# Designing a minibinder against HPr

The target is an HPr family phosphocarrier protein from Brevibacillus.

Target sequence: MRMKKRLSITLRRALEPERMRNIVAKANQFDSYILIEHQNVQINAKSRLSTFGFFGAKQGETIVISAAGADAEEALEDLRSFLASE

Starting binder, 92 residues: SEKQLALAQANIDRAFGGRKGEPATDEAKILFSEVLDDAEKKVKSYPNHPDAKADMKRVKNLKKKLSDGSLSGYKLAKRIAKLIVRVTAYDQ

Co-folded model of the target and the binder:
Amino acid sequence: MRMKKRLSITLRRALEPERMRNIVAKANQFDSYILIEHQNVQINAKSRLSTFGFFGAKQGETIVISAAGADAEEALEDLRSFLASE
Amino acid sequence: SEKQLALAQANIDRAFGGRKGEPATDEAKILFSEVLDDAEKKVKSYPNHPDAKADMKRVKNLKKKLSDGSLSGYKLAKRIAKLIVRVTAYDQ
């Protein structure tokens, strides 16, 4: 198992369709295996199909993003920075 | 999975709230279209799955309803979520 990192994020605003699409696009820029967890459901962040049901997660809710691979730390930082933006 | 569907349904209920009768926004239409295209590709990659023929019909019907505006954004999202859980199970 390669390097594995986890990050817990409290949403500053809802995961609207455009934000969700951008998360998937950003995850696909990295080689690491990336997972998003919301309310104990864990899905592949690179799959637009699998992430469909996560659109609508609200401000104040927590998601967990984990990544495993050589670029895992970079992937998590990029996603954290995106999710912190307004 | 049953848990994945329940989460998707709850998120969709929250996202639409009091707007359950409204047409899909342009942004939602883009997402729905992309997801339905992905679902179609998934079904095509499993041509021998016993549900593949029926699920392809479901994909095509939802694409038509998205195109002609006959369902609210809420109803589209709910039906797409059910389709997604069905076709993602092909890997299991």

Every structure and binding outcome described here is a computed prediction, with no measured affinity behind it.

## Contacts around the target's F52 and F54

The first mutant, A8->S + L31->I, has about the same predicted affinity as the starting design. On binder helix 1, serine lies against the target's G53 just as alanine does. On helix 2, isoleucine meets the same target residues as leucine: P17, R21 and F52. Although the binder's F16 loses contact with the target's F55, these exchanges between side chains of similar size appear to be tolerated. The starting design remains the best design so far.

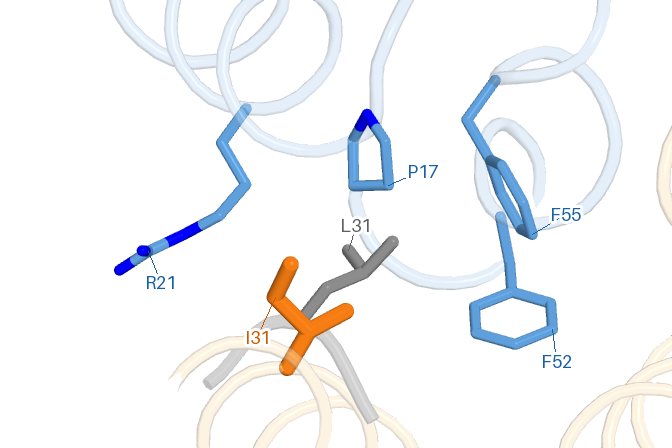
L31->I beside the target's P17, R21, F52 and F55, with the old side chain in gray, the new one in orange and target residues in blue. These views use one predicted model apiece and draw its polar contacts as dashes; the discussion ignores those that don't recur across predictions.

L7->F leaves predicted affinity essentially unchanged. Leucine on helix 1 rests against the target's H38, Q39, V41 and F54, and phenylalanine finds the same partners. Elsewhere, the binder's Q4 and A8 lose their contacts, and its E34 loses a salt bridge to the target's R48. The site seems to have room for a ring without rewarding it, so leucine stays.

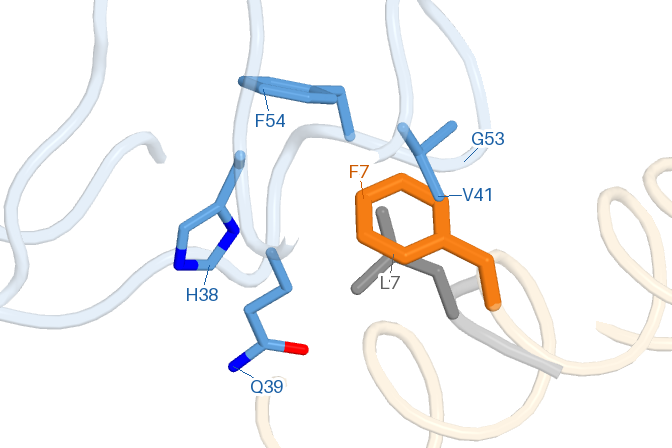
L7->F among the target's H38, Q39, V41, G53 and F54.

With L31->F + T88->E, predicted affinity is higher. F31 retains leucine's contacts with the target's P17, R21 and F52 and extends to M20 and F55, a largely nonpolar surface suited to an aromatic ring. On helix 4, E88 keeps threonine's contact with the target's L49 and adds a hydrogen bond to S50. Either mutation could account for the gain, which comes despite the loss of the salt bridge between binder E34 and target R48. Both are carried forward in the new best design so far.

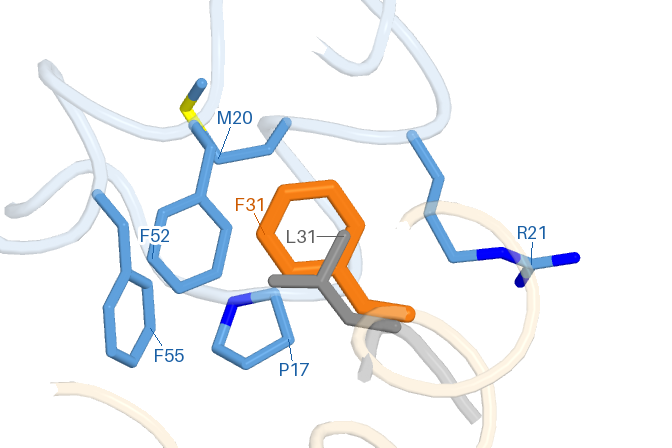
L31->F with the target's P17, M20, R21, F52 and F55.

Predicted affinity is lower for A39->G. This helix 2 position only grazes the target's L49, whether it holds alanine or glycine, but the binder's I84 loses contact with the target's F52. Glycine makes a backbone more flexible and generally weakens helices, so the cost may lie in how well the binder supports its interface. Alanine is retained.

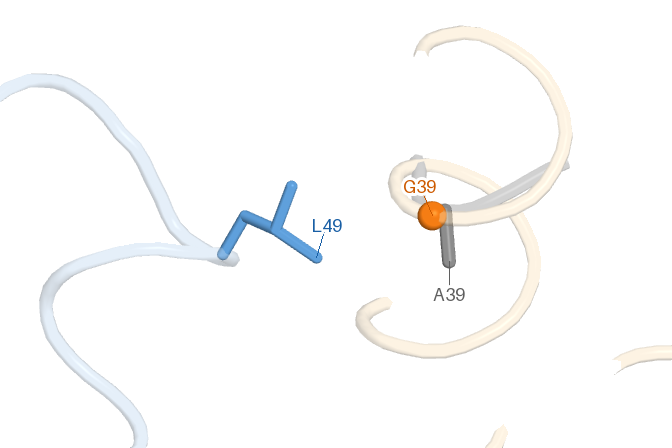
A39->G near the target's L49.

I80->R gives a much lower predicted affinity, and the mutant cannot be placed on the target with confidence. Isoleucine on helix 4 sits against the target's F52. Arginine would bring a long, charged side chain into that nonpolar contact, a plausible source of trouble, although there is no reliable structure in which to check this. The mutation is dropped.

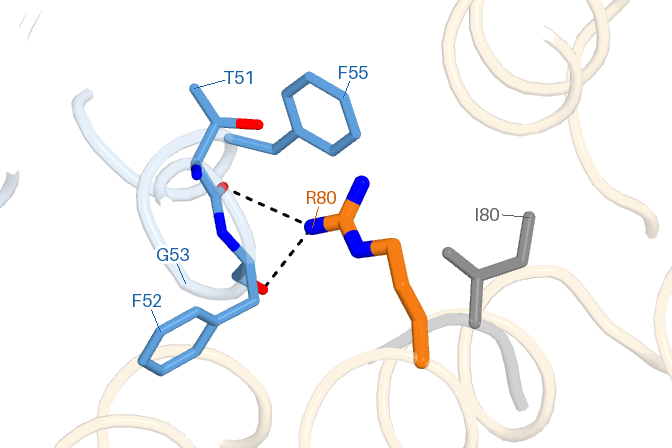
I80->R with the target's T51, F52, G53 and F55.

## Charged residues along the interface

For E27->A + E34->R, predicted affinity is far below that of the best design so far. Position 27 only brushes the target's P17 before and after. E34, however, forms a salt bridge with the target's R21, and arginine puts a positive charge beside that same positive residue. The binder settles into a different position, with its L7 leaving the target's H38, Q39 and F54 and its D38 now pairing with R21. Repulsion is a likely contributor, though the two mutations are not separated, and neither is kept.

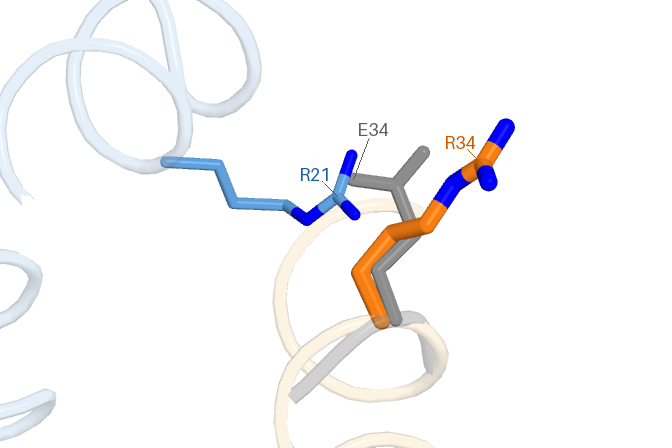
E34->R beside the target's R21, with the old binder laid onto the new pose.

R14->Y + F32->P also has a much lower predicted affinity, with no trustworthy model of the complex. In the best design so far, the binder's R14 lies along the target's K58 and forms a salt bridge with E61, while its F32 touches the target's F52 and F55. Tyrosine cannot supply the positive charge, and proline both removes an aromatic ring and is apt to distort helix 2. Either could be responsible, and both are discarded.

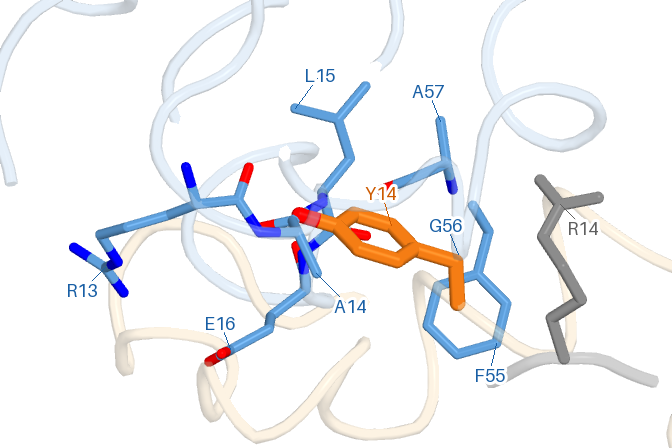
R14->Y with the target's R13, A14, L15, E16, F55, G56 and A57, the mutant laid onto the earlier design's pose.

The mutant I30->K + I80->H lowers predicted affinity sharply. The binder's I30 rests against the target's R21, and lysine keeps that contact while bringing like charges together. H80 still meets the target's F52, but is more polar than isoleucine. The binder's F31 and F32 both lose the target's F55. Repulsion and poorer nonpolar packing may each play a part, and both isoleucines stay.

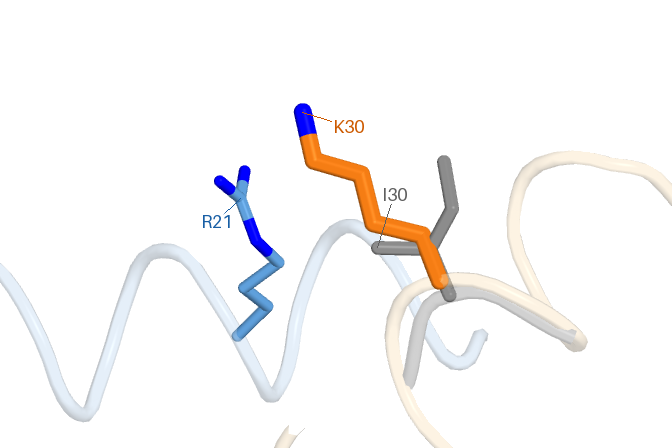
I30->K next to the target's R21.

E27->M comes out lower in predicted affinity. Glutamate on helix 2 hardly reaches the target's P17, whereas methionine lies against both P17 and E18. The added contact does not explain the decline, and it shows that touching more of the target need not improve a design. Methionine is not adopted.

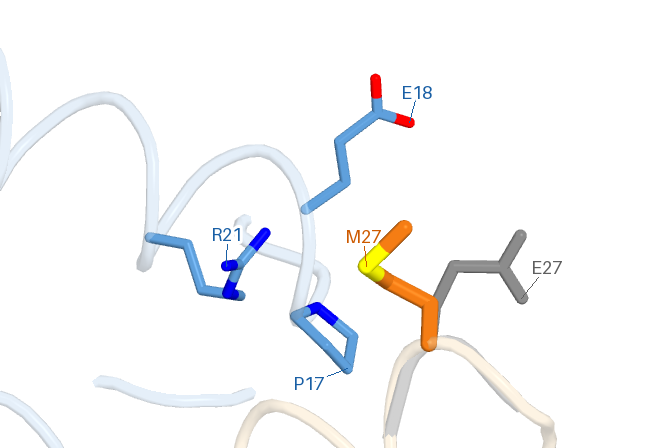
E27->M with the target's P17, E18 and R21.

E27->D raises predicted affinity. The shorter aspartate gives up the faint contact with the target's P17 and sits near its E18, another negative residue. That arrangement would ordinarily be unfavorable, so the contacts do not account for this result either. D27 becomes part of the best design so far.

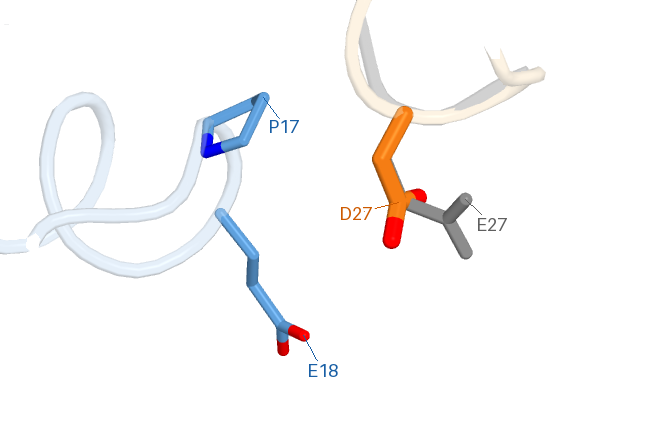
E27->D near the target's P17 and E18.

## Binder positions 7, 15 and 31 and their neighbors

Predicted affinity is much lower with L7->A. Where leucine covers the target's H38, Q39, V41 and F54, alanine only skims Q39 and V41. The binder's N11 also loses the target's G56, although its F31 gains R48. Since phenylalanine is tolerated here and alanine is not, the site appears to need enough nonpolar bulk to fill it. Leucine is kept.

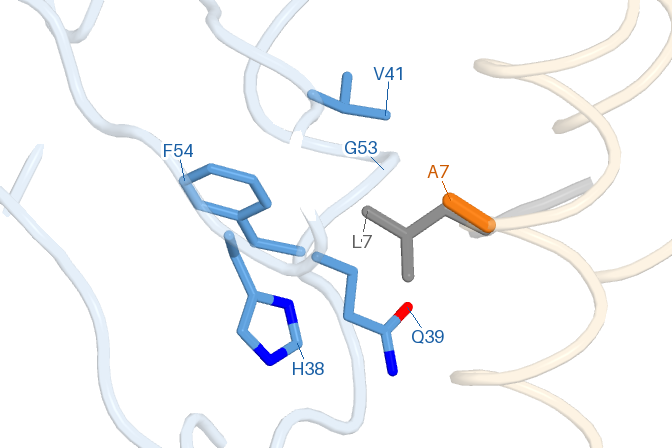
L7->A with the target's H38, Q39, V41, G53 and F54.

F31->W + I80->W brings a large drop in predicted affinity. W31 keeps the target's P17, M20, R21 and F52, but trades F55 for T51, and W80 touches F52 as isoleucine does. The binder's F32 loses F55 as well, and its A8 leaves the target's G53. Two tryptophans may be too bulky for the space around F52, though the effect cannot be assigned to either alone. Neither is carried forward.

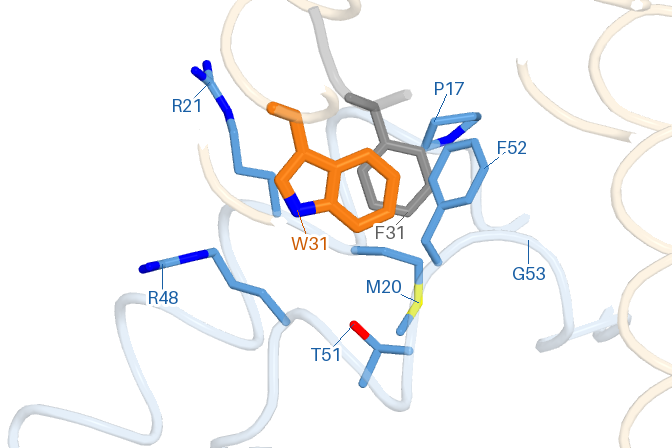
F31->W with the target's P17, M20, R21, R48, T51, F52 and G53.

With A15->Y, predicted affinity is much higher. Alanine on helix 1 makes only a glancing contact with the target's G56, while tyrosine spreads over its E16, F55 and G56. The broad ring probably covers surface that alanine leaves exposed, including the aromatic F55 and the backbone at glycine. The binder's E34 loses some packing against the target's R48, but the gain is large and comes from a single mutation. This is now the best design so far.

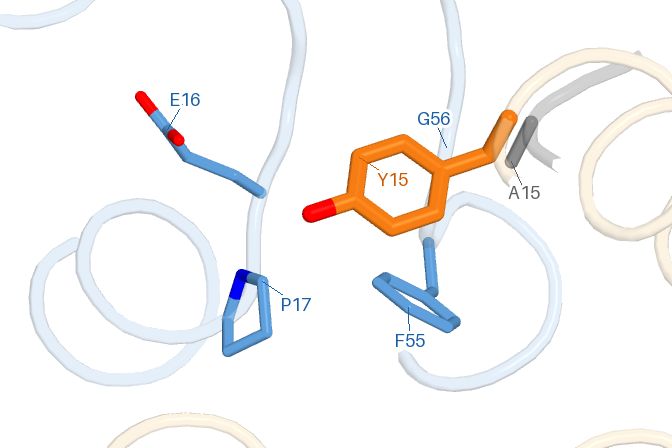
A15->Y with the target's E16, P17, F55 and G56.

L7->Y + E34->A is predicted to have far lower affinity. Y7 keeps leucine's partners, adds the target's G53 and forms a hydrogen bond to its H38. A34 still touches the target's R48 but loses glutamate's salt bridges to R21 and R48. Because phenylalanine fits at position 7, the missing charge is a reasonable suspect, but tyrosine's hydroxyl could carry a cost of its own. Both mutations are set aside.

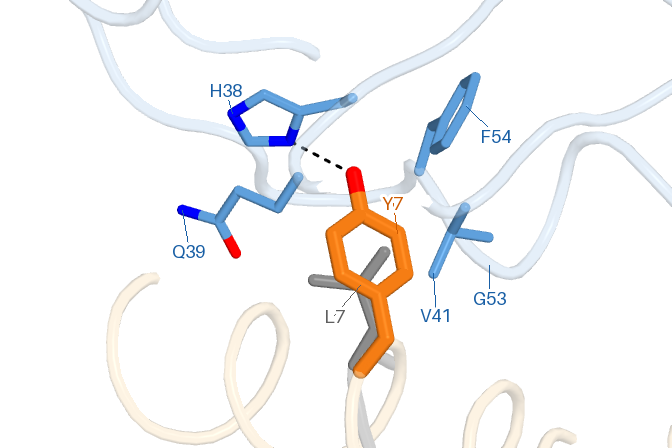
L7->Y with the target's H38, Q39, V41, G53 and F54.

For A8->W + Y15->H, predicted affinity falls steeply. W8 extends beyond alanine's contact with the target's G53 to S50 and F52. The smaller ring of H15 keeps the target's F55 and G56 but no longer reaches E16. The binder also loses the salt bridge from its E34 to R48 and the contact from its K42 to L49. Crowding at position 8, reduced coverage at position 15, or both may be responsible. The best design so far is unchanged.

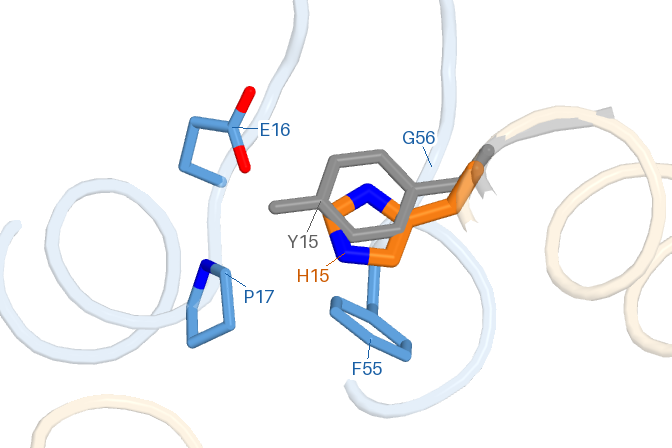
Y15->H with the target's E16, P17, F55 and G56.

F31->H + V35->A likewise has a much lower predicted affinity. H31 forms a hydrogen bond to the backbone of the target's F52 and still meets P17 and F55, but loses M20 and R21. A35 touches F52 with a smaller side chain than valine. The binder's Y15 moves from the target's E16 to P17, and its Q4 gains a hydrogen bond to the backbone of S50. The new hydrogen bonds apparently do not make up for the reduced nonpolar packing, and F31 and V35 remain.

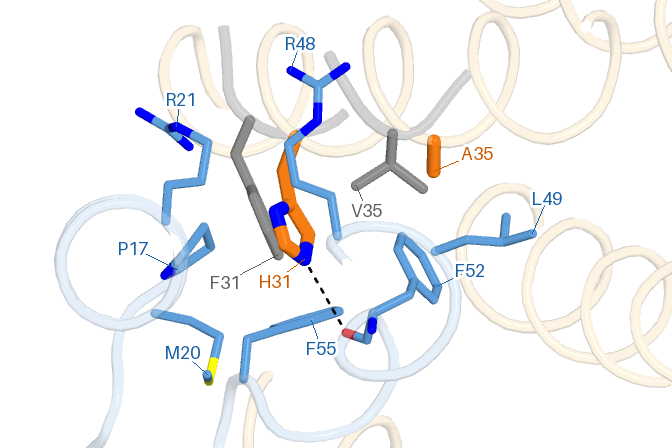
F31->H + V35->A with the target's P17, M20, R21, R48, L49, F52 and F55.

## Helix 1 and the target's loop from F55 to K58

R14->K + F16->Y has a higher predicted affinity. Lysine preserves the salt bridge to the target's E61 and lies against its K58, a contact that arginine lacks in the best design so far. Y16 meets the target's F55 as phenylalanine does. Both mutations conserve the main chemistry of their positions, and these modest contact changes do not reveal which one helps. The pair is carried forward.

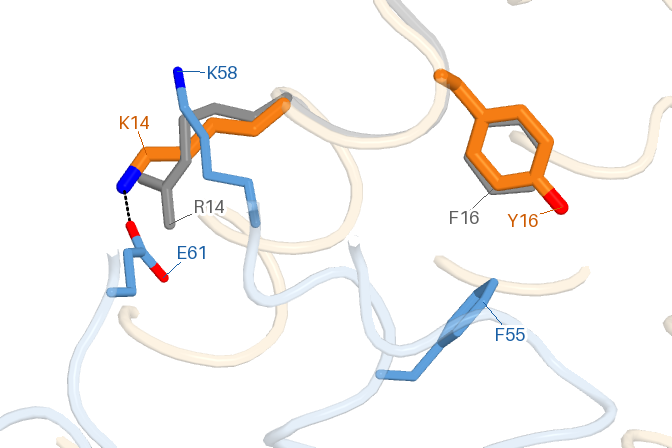
R14->K + F16->Y with the target's F55, K58 and E61.

With N11->L + D38->Y, predicted affinity is far lower. The binder's N11 forms a hydrogen bond to the backbone of the target's G53 and touches G56 and A57. Leucine cannot make that bond and lies against V41 and G53 instead. On helix 2, Y38 still touches the target's R48 but loses aspartate's salt bridge to it and the contact with L49. The binder shifts on the target, pulling its L7 away from H38 and Q39. The lost polar interactions may help hold it in register, so far as a double mutant can show. Neither mutation is kept.

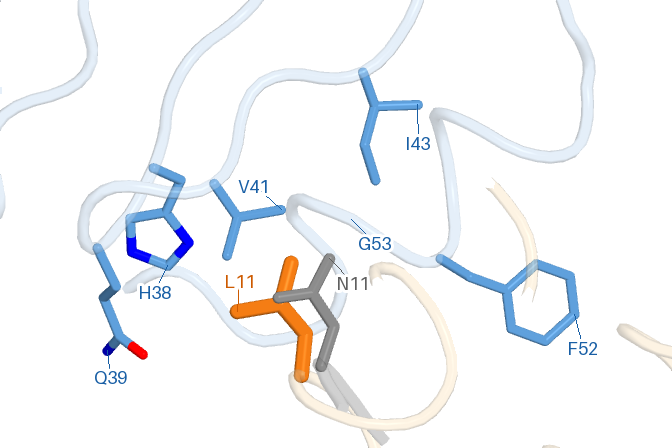
N11->L with the target's H38, Q39, V41, I43, F52 and G53, the old binder laid onto the new pose.

Y15->K makes predicted affinity much lower. Tyrosine covers the target's A14, E16, F55 and G56. Lysine keeps F55 and G56 and forms a salt bridge with E16, but loses A14, while the binder's I30 and F31 both lose the target's R21. An exposed salt bridge seems a poor replacement for a broad ring here, consistent with the alanine and histidine versions also faring worse. Tyrosine stays.

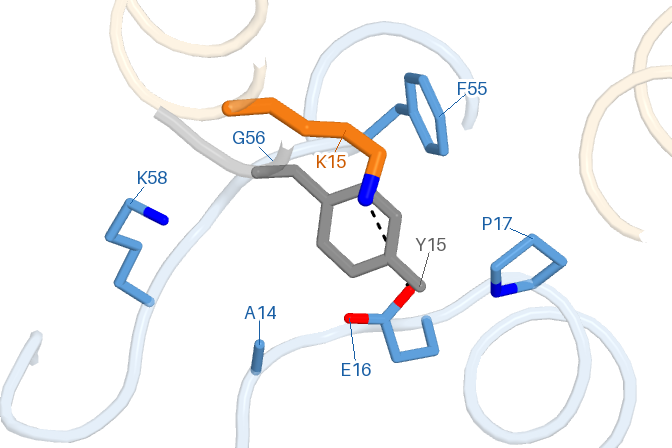
Y15->K with the target's A14, E16, P17, F55, G56 and K58.

## What HPr wants from a binder

The best design overall carries R14->K + A15->Y + F16->Y + E27->D + L31->F + T88->E. Its predicted affinity is much higher than that of the starting design, and its interface is modelled with confidence.

Final binder: SEKQLALAQANIDKYYGGRKGEPATDDAKIFFSEVLDDAEKKVKSYPNHPDAKADMKRVKNLKKKLSDGSLSGYKLAKRIAKLIVRVEAYDQ

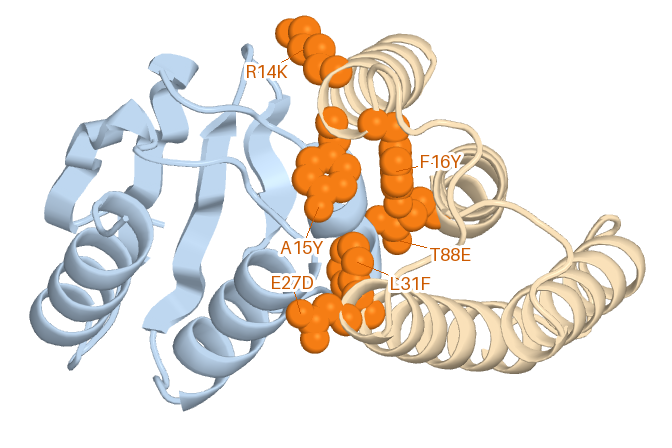
The final complex, with the target in pale blue, the binder in pale orange and side chains that differ from the start as orange spheres.

The predictions favor nonpolar packing around the target's F52 and F55. Binder F31 and F32 touch both, while V35, I80, A81 and I84 surround F52 and Y16 meets F55. The clearest single gain comes from tyrosine at binder position 15, covering F55 and its neighboring loop residues. Binder position 7 needs a sizeable nonpolar side chain, leucine or phenylalanine, against the target's H38, Q39, V41 and F54.

Around this core, the favored designs offer complementary polar groups. Acidic binder residues 34 and 38 face the target's R21 and R48, a positive residue at 14 pairs with E61, N11 bonds to the G53 backbone, and E88 bonds to S50. The evidence for these comes from double mutants, so their individual worth is uncertain. Aspartate is preferred at binder position 27, for reasons the contacts leave open.

The predictions argue against alanine at binder position 7, lysine at 15, methionine at 27, glycine at 39 and arginine at 80. Less directly, they discourage positive charges beside the target's R21, proline in helix 2, and tryptophan or histidine around F52. A new hydrogen bond or salt bridge is not enough to raise predicted affinity when it comes with the loss of well-fitting contacts elsewhere.